# Changing an antibody Fv against a ZP domain-containing protein

The antibody covers a mixed surface: the target's N-terminal segment, an acidic stretch running from a strand into a loop, and hydrophobic side chains near the C-terminus. The target is a ZP domain-containing protein from unclassified Anaerocolumna, possibly just one domain of it.

Target sequence: MNTGIDVVAAFNPIGDIRPVYVRIEDENHVLKTCKIENVTNKKTEKYSGINAVLFSCSVQYDSQTKEIRLRFYCDSHKWVLVI

Starting Fv: VH: EVQLVESGGGLVQPGGSLRLSCAASGFDISRYSIHWVRQAPGKGLEWVAVVDIPEGDINYADSVKGRFTISADTSKNTAYLQMNSLRAEDTAVYYCSRINFVLGGSLAYWGQGTLVTVSS VL: DIQMTQSPSSLSASVGDRVTITCRASQDIGDYLAWYQQKPGKAPKLLIYSADKLKSGVPSRFSGSRSGTDFTLTISSLQPEDFATYYCQQYDSSRLPYTFGQGTKVEIK

Numbering is sequential along each chain, and antibody residues are marked VH or VL. Nothing here has been measured: the structures and all effects on binding are a model's predictions.

At the start, VH CDR-H1 and CDR-H2 lie along target M1 to D6, while CDR-H3 meets target E25 to E27 and the hydrophobic I68, L81 and I83. VL touches target M1 and E27. Each design is built on and compared with the template, the best sequence so far.

1. VH D52F/L103N comes out far behind in the prediction. In the template, VH D52 rests against target M1 and VH L103 against target E27. The variant has no reliable pose, so crowding of the N-terminus by the phenyl ring is only a possibility.

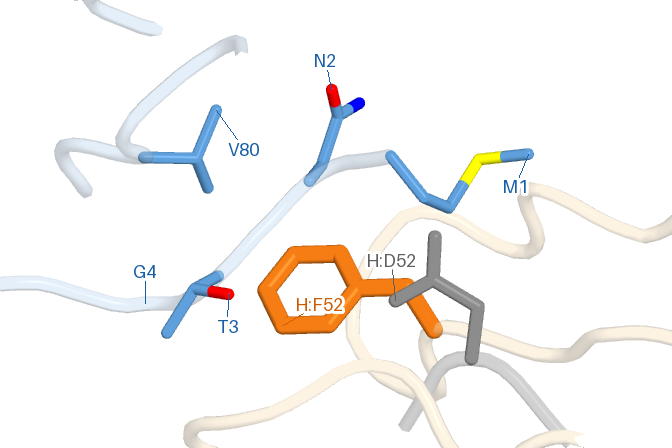
VH D52F near target M1 to G4 and V80, with the old side chain gray, the new one orange and target residues blue. The close-ups each come from a single predicted structure, whose polar contacts are dashed; some don't hold up in repeat predictions, and the text doesn't count them.

2. VH D52S with VL K55L leaves the prediction about level, and the template stays. The small serine only grazes target M1 and N2, while VH I99 shifts from target M1 to I83. VL 55 hardly reaches target E27 as either lysine or leucine, suggesting that its charge contributes little.

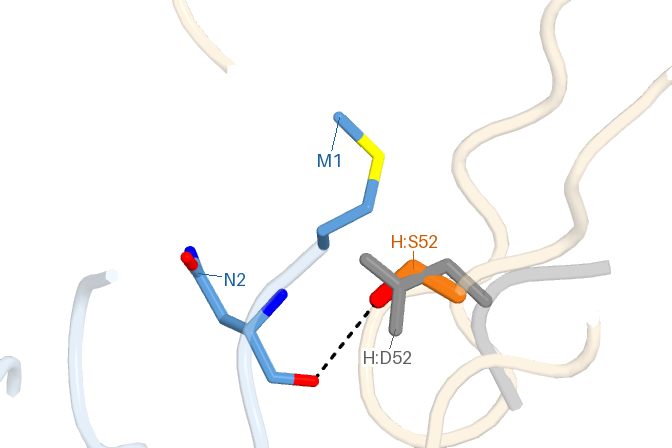
VH D52S beside target M1 and N2.

3. VH R98N/V102K is predicted to destabilize the complex severely. Asparagine cannot reproduce the salt bridge from VH R98 to target E25, and lysine puts a charge where VH V102 lay against target E25 to E27 and Y61. Either could be responsible; no dependable pose emerges.

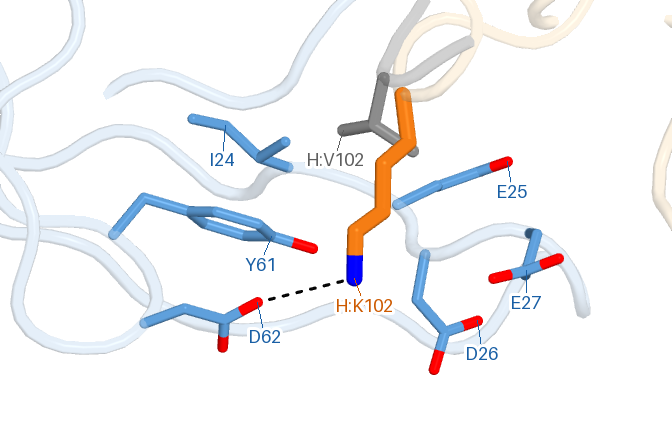
VH V102K among target I24 to E27, Y61 and D62.

4. VL Y32N/S93N comes out ahead in the prediction and becomes the template. VL 32 has no lasting target contact before or after. VL N93, like the serine, lies against target M1 and hydrogen-bonds to its backbone. The contacts do not explain the gain.

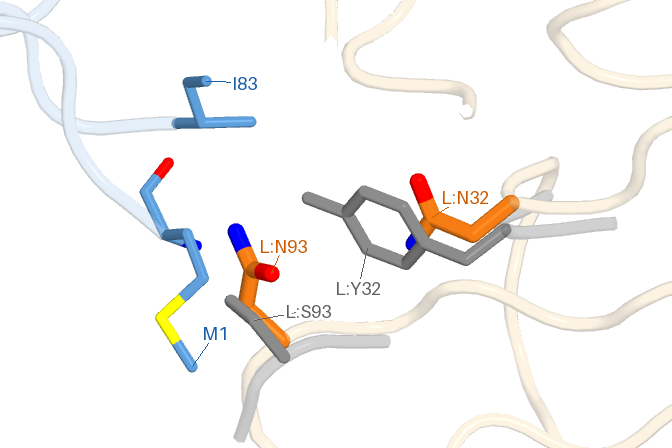
VL S93N and Y32N with target M1 and I83.

5. VH G26E/F101L/V102A/Y109N falls far behind in the prediction, without a trustworthy pose. VH G26 only brushed target H29, but VH F101 covered target I68, L81 and I83, VH V102 reached target Y61, and VH Y109 bonded to the target E27 backbone. Shrinking those three side chains together plausibly removes too much support.

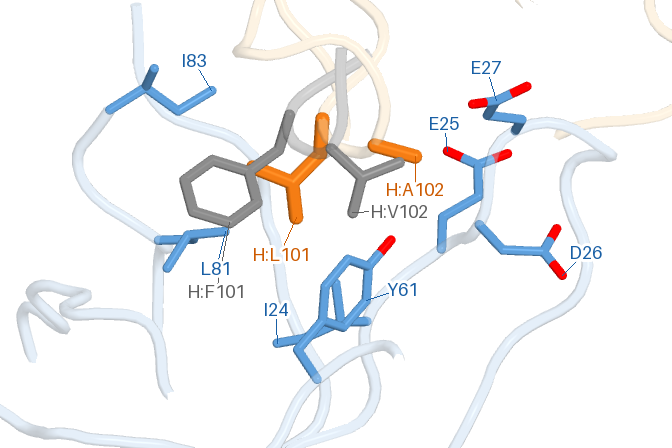
VH F101L and V102A near target I24 to E27, Y61, L81 and I83.

6. VH V50S/P54R/F101E with VL N93L is predicted to destabilize the complex greatly. VH V50 and VL N93 flanked target M1, and VH P54 sat on target T3 and G4. A glutamate at VH 101 should suit the hydrophobic patch poorly, but four changes and an uncertain pose leave the cause open.

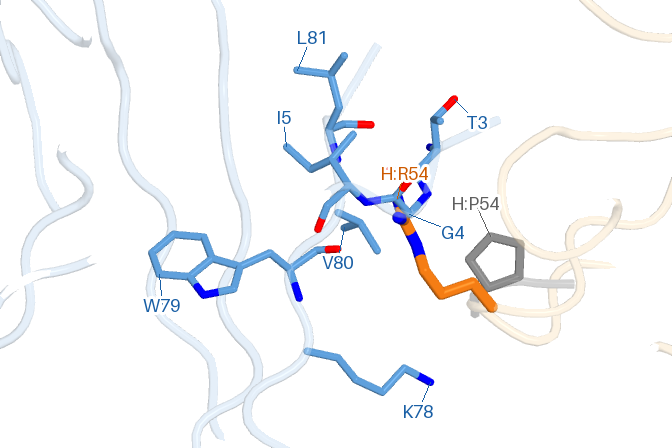
VH P54R laid onto the template's pose, near target T3 to I5 and K78 to L81.

7. VH D52N/V102I is predicted to stabilize the complex, and both changes are kept. VH D52 only skimmed the N-terminus in this template; asparagine settles against target M1 and hydrogen-bonds to the N2 backbone, using a donor that aspartate lacks. The larger VH I102 retains target Y61 and trades E25 to E27 for I24 and K66. Either change may supply the benefit.

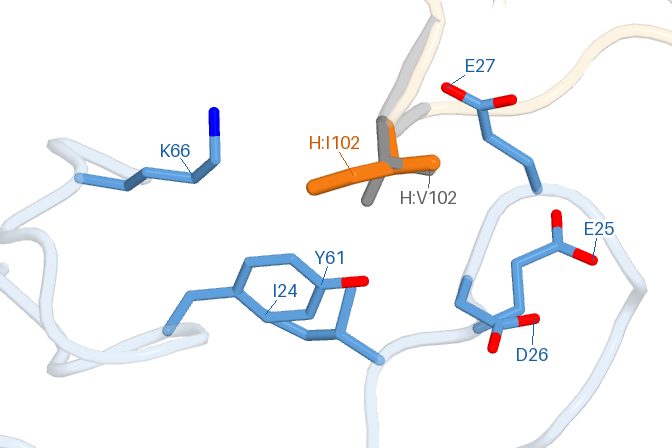
VH V102I among target I24 to E27, Y61 and K66.

8. VH N100L/Y109W with VL S56N/N93S comes out ahead in the prediction, giving a new template. VH L100 gives up a hydrogen bond to the target D26 backbone but lies along E25 to E27. VH W109 and VL N56 replace hydrogen bonds to target E27 with packing on E25 and E27, respectively. The restored VL S93 bonds to the backbone of target I83 instead of M1. Broader packing seems to outweigh the lost bonds, even though VH R31 stops packing on target G4 and VH I102 leaves K66.

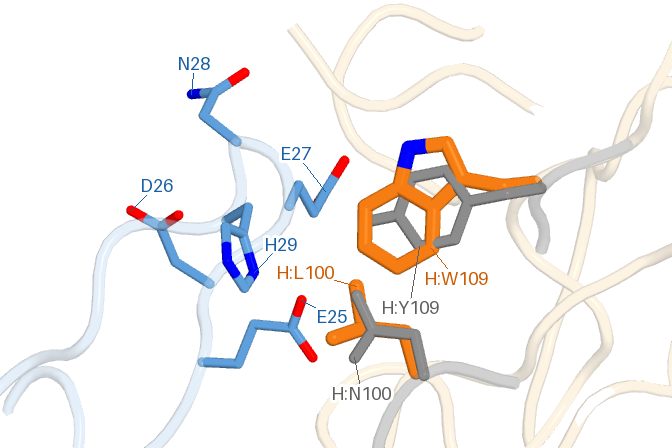
VH Y109W and N100L along target E25 to H29.

9. With VH G26T/H35I, the design comes out behind in the prediction and is dropped. Both positions were marginal contacts. Now the VH T26 backbone bonds to target H29 and VH I35 presses on target M1. Other contacts form too, although VH Y32 leaves target H29, so the interface offers no clear explanation.

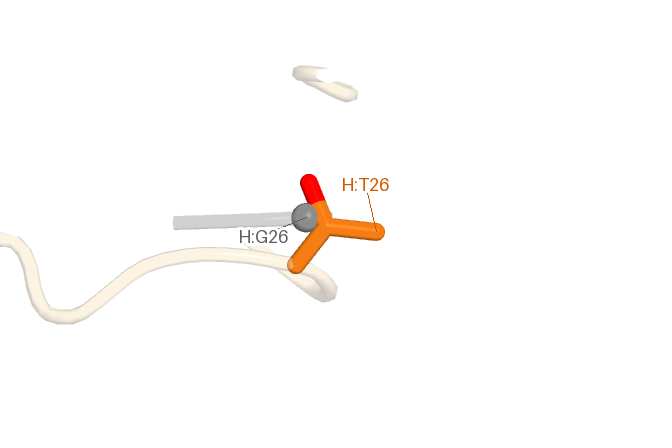
VH G26T, with no target residue close enough to be drawn.

10. A large destabilization is predicted for VH S33T/L100Y. VH S33 sat against target M1 and VH L100 along target E25 to E27. Both replacements are bulkier and may not fit, but the model finds no convincing pose to show this.

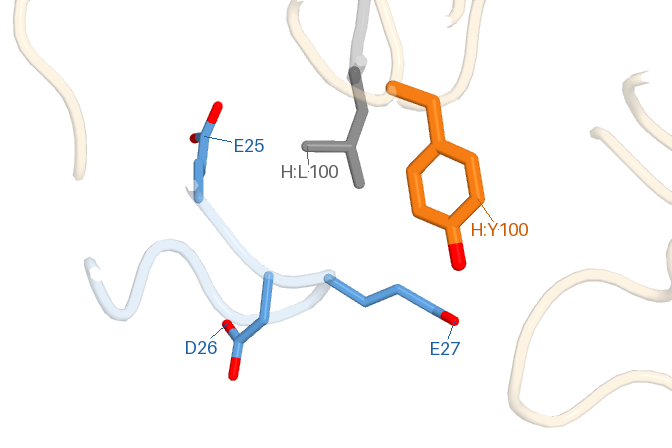
VH L100Y laid onto the template's pose, beside target E25 to E27.

11. VH R31Y/G105A is predicted to stabilize the complex and is carried forward. VH Y31 keeps the backbone-to-backbone hydrogen bond with target G4, exchanges the salt bridge to D6 for a hydrogen bond, and spreads over G4, I5 and D6. VH A105 just reaches target I83. The ring's wider contact is the likelier source of the gain, though neither change is tried alone.

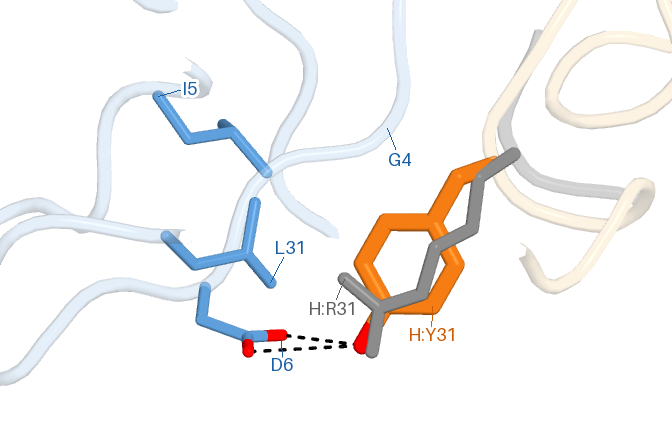
VH R31Y beside target G4 to D6 and L31.

12. VH Y32N/N59I ends up far behind in the prediction. The VH Y32 ring spanned target T3, E25 and H29, whereas asparagine holds none of them, and VH W109 loses target E25 as well. VH I59 gains firmer contact with target M1, apparently too little to compensate.

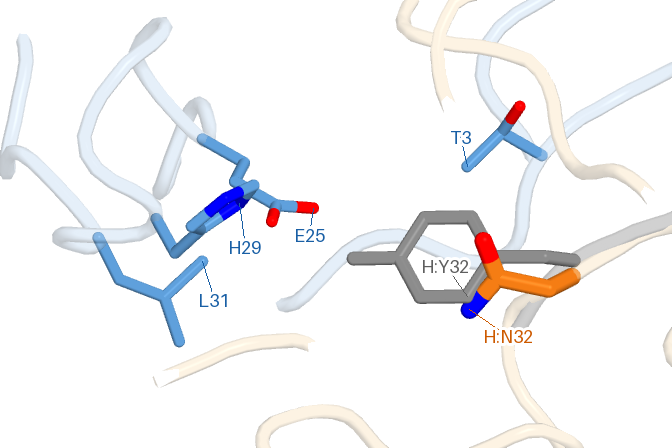
VH Y32N near target T3, E25, H29 and L31.

13. VH Y32K/F101A is predicted to destabilize the complex sharply. VH K32 forms a salt bridge with target E25 but abandons T3 and H29. VH A101 keeps only target I83, releasing I68 and L81. VH F27, L103 and W109 also lose contacts, suggesting that the two rings help seat their neighbors.

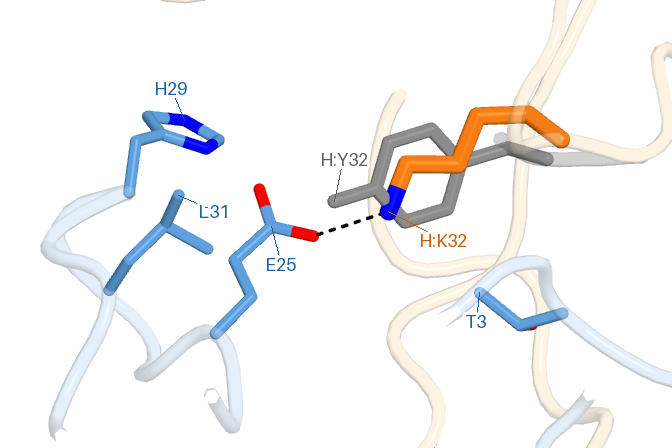
VH Y32K with target T3, E25, H29 and L31.

14. VH V50I/L100I makes little difference in the prediction, so the template stands. VH I50 still meets target M1, and VH I100 keeps target E25 and E27 but not D26. VH W109 slides to target N28 and H29, and at target M1, VL Y98 gains contact as VH S33 loses it. Similar aliphatic side chains appear to be tolerated here.

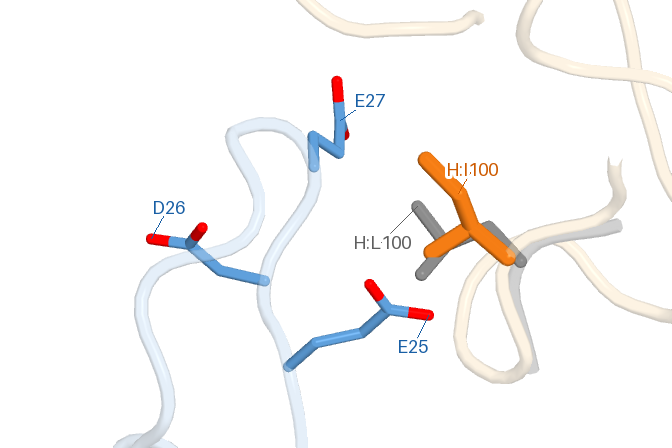
VH L100I along target E25 to E27.

15. VH Y32K with VL K55Y comes out far behind in the prediction and yields no reliable pose. VL K55 was only at the edge of target E27. Losing the VH Y32 ring from target T3, E25 and H29 is the stronger suspect, as in designs 12 and 13.

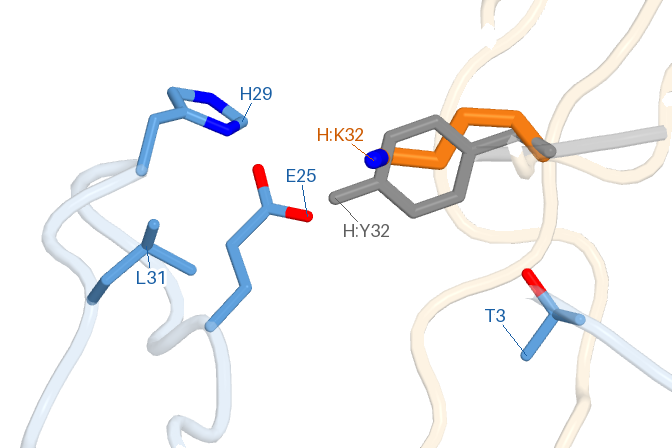
VH Y32K near target T3, E25, H29 and L31.

16. For VH E55I/W109N, the model predicts a strongly destabilized complex. VH E55 hydrogen-bonded to target N2 and Y73 and touched V80; isoleucine cannot make those bonds and merely rests on Y73. VH N109 leaves target E25 and scarcely reaches H29, from which VH F27 and Y32 withdraw. New hydrogen bonds from VH Y32 and R98 apparently cannot offset these losses.

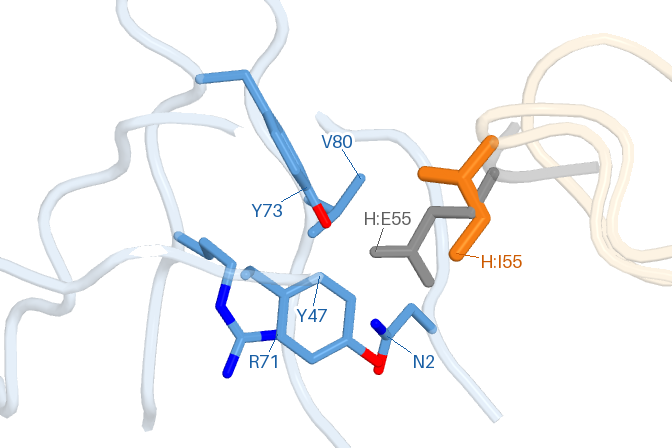
VH E55I among target N2, Y47, R71, Y73 and V80.

17. VH Y32S with VL Y98F comes out behind in the prediction. Serine loses the ring's hold on target T3, E25 and H29, and VL F98 loses a faint contact with target M1, while VL S93 regains its bond to the M1 backbone. Again, the missing VH ring is the probable cause.

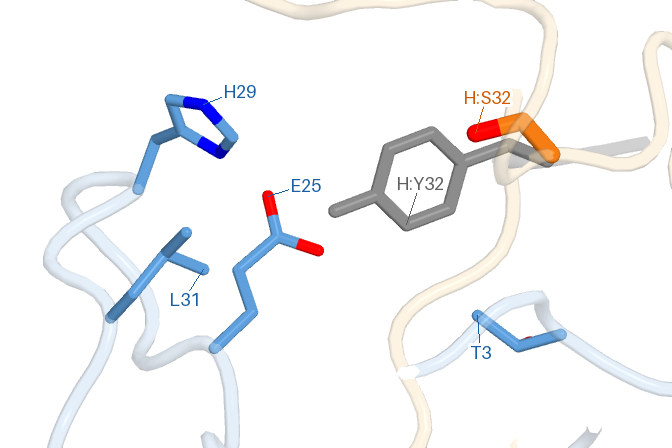
VH Y32S near target T3, E25, H29 and L31.

The best overall is design 11, which comes out far ahead of the start in the prediction and has a confidently modelled interface. It carries VH R31Y/D52N/N100L/V102I/G105A/Y109W and VL Y32N/S56N.

Final Fv: VH: EVQLVESGGGLVQPGGSLRLSCAASGFDISYYSIHWVRQAPGKGLEWVAVVNIPEGDINYADSVKGRFTISADTSKNTAYLQMNSLRAEDTAVYYCSRILFILGASLAWWGQGTLVTVSS VL: DIQMTQSPSSLSASVGDRVTITCRASQDIGDNLAWYQQKPGKAPKLLIYSADKLKNGVPSRFSGSRSGTDFTLTISSLQPEDFATYYCQQYDSSRLPYTFGQGTKVEIK

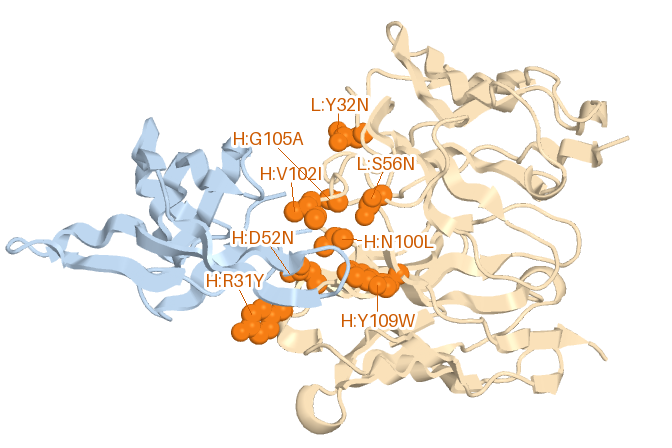
The final complex, with the target pale blue, the Fv pale orange and side chains that differ from the start as orange spheres.

What does this target want? Since changes always come in groups, preferences at single positions are inferred. Along the target's N-terminus, the predictions favor compact side chains at VH 33 and 50, an asparagine at VH 52 bonding to the N2 backbone, a glutamate at VH 55 bonding to N2 and Y73, and a tyrosine at VH 31 covering G4 to D6.

Around the target's acidic stretch, they favor keeping the VH R98 salt bridge to E25 and otherwise covering the surface: tyrosine at VH 32, leucine or isoleucine at VH 100, leucine at VH 103 and tryptophan at VH 109. The hydrophobic side is best served by phenylalanine at VH 101, on target I68, L81 and I83, and a branched aliphatic residue at VH 102, on target Y61.

The predictions argue against replacing the rings at VH 32, 101 and 109 with small or charged residues, even when a salt bridge results, and against putting bulky aromatics at VH 52 or 100.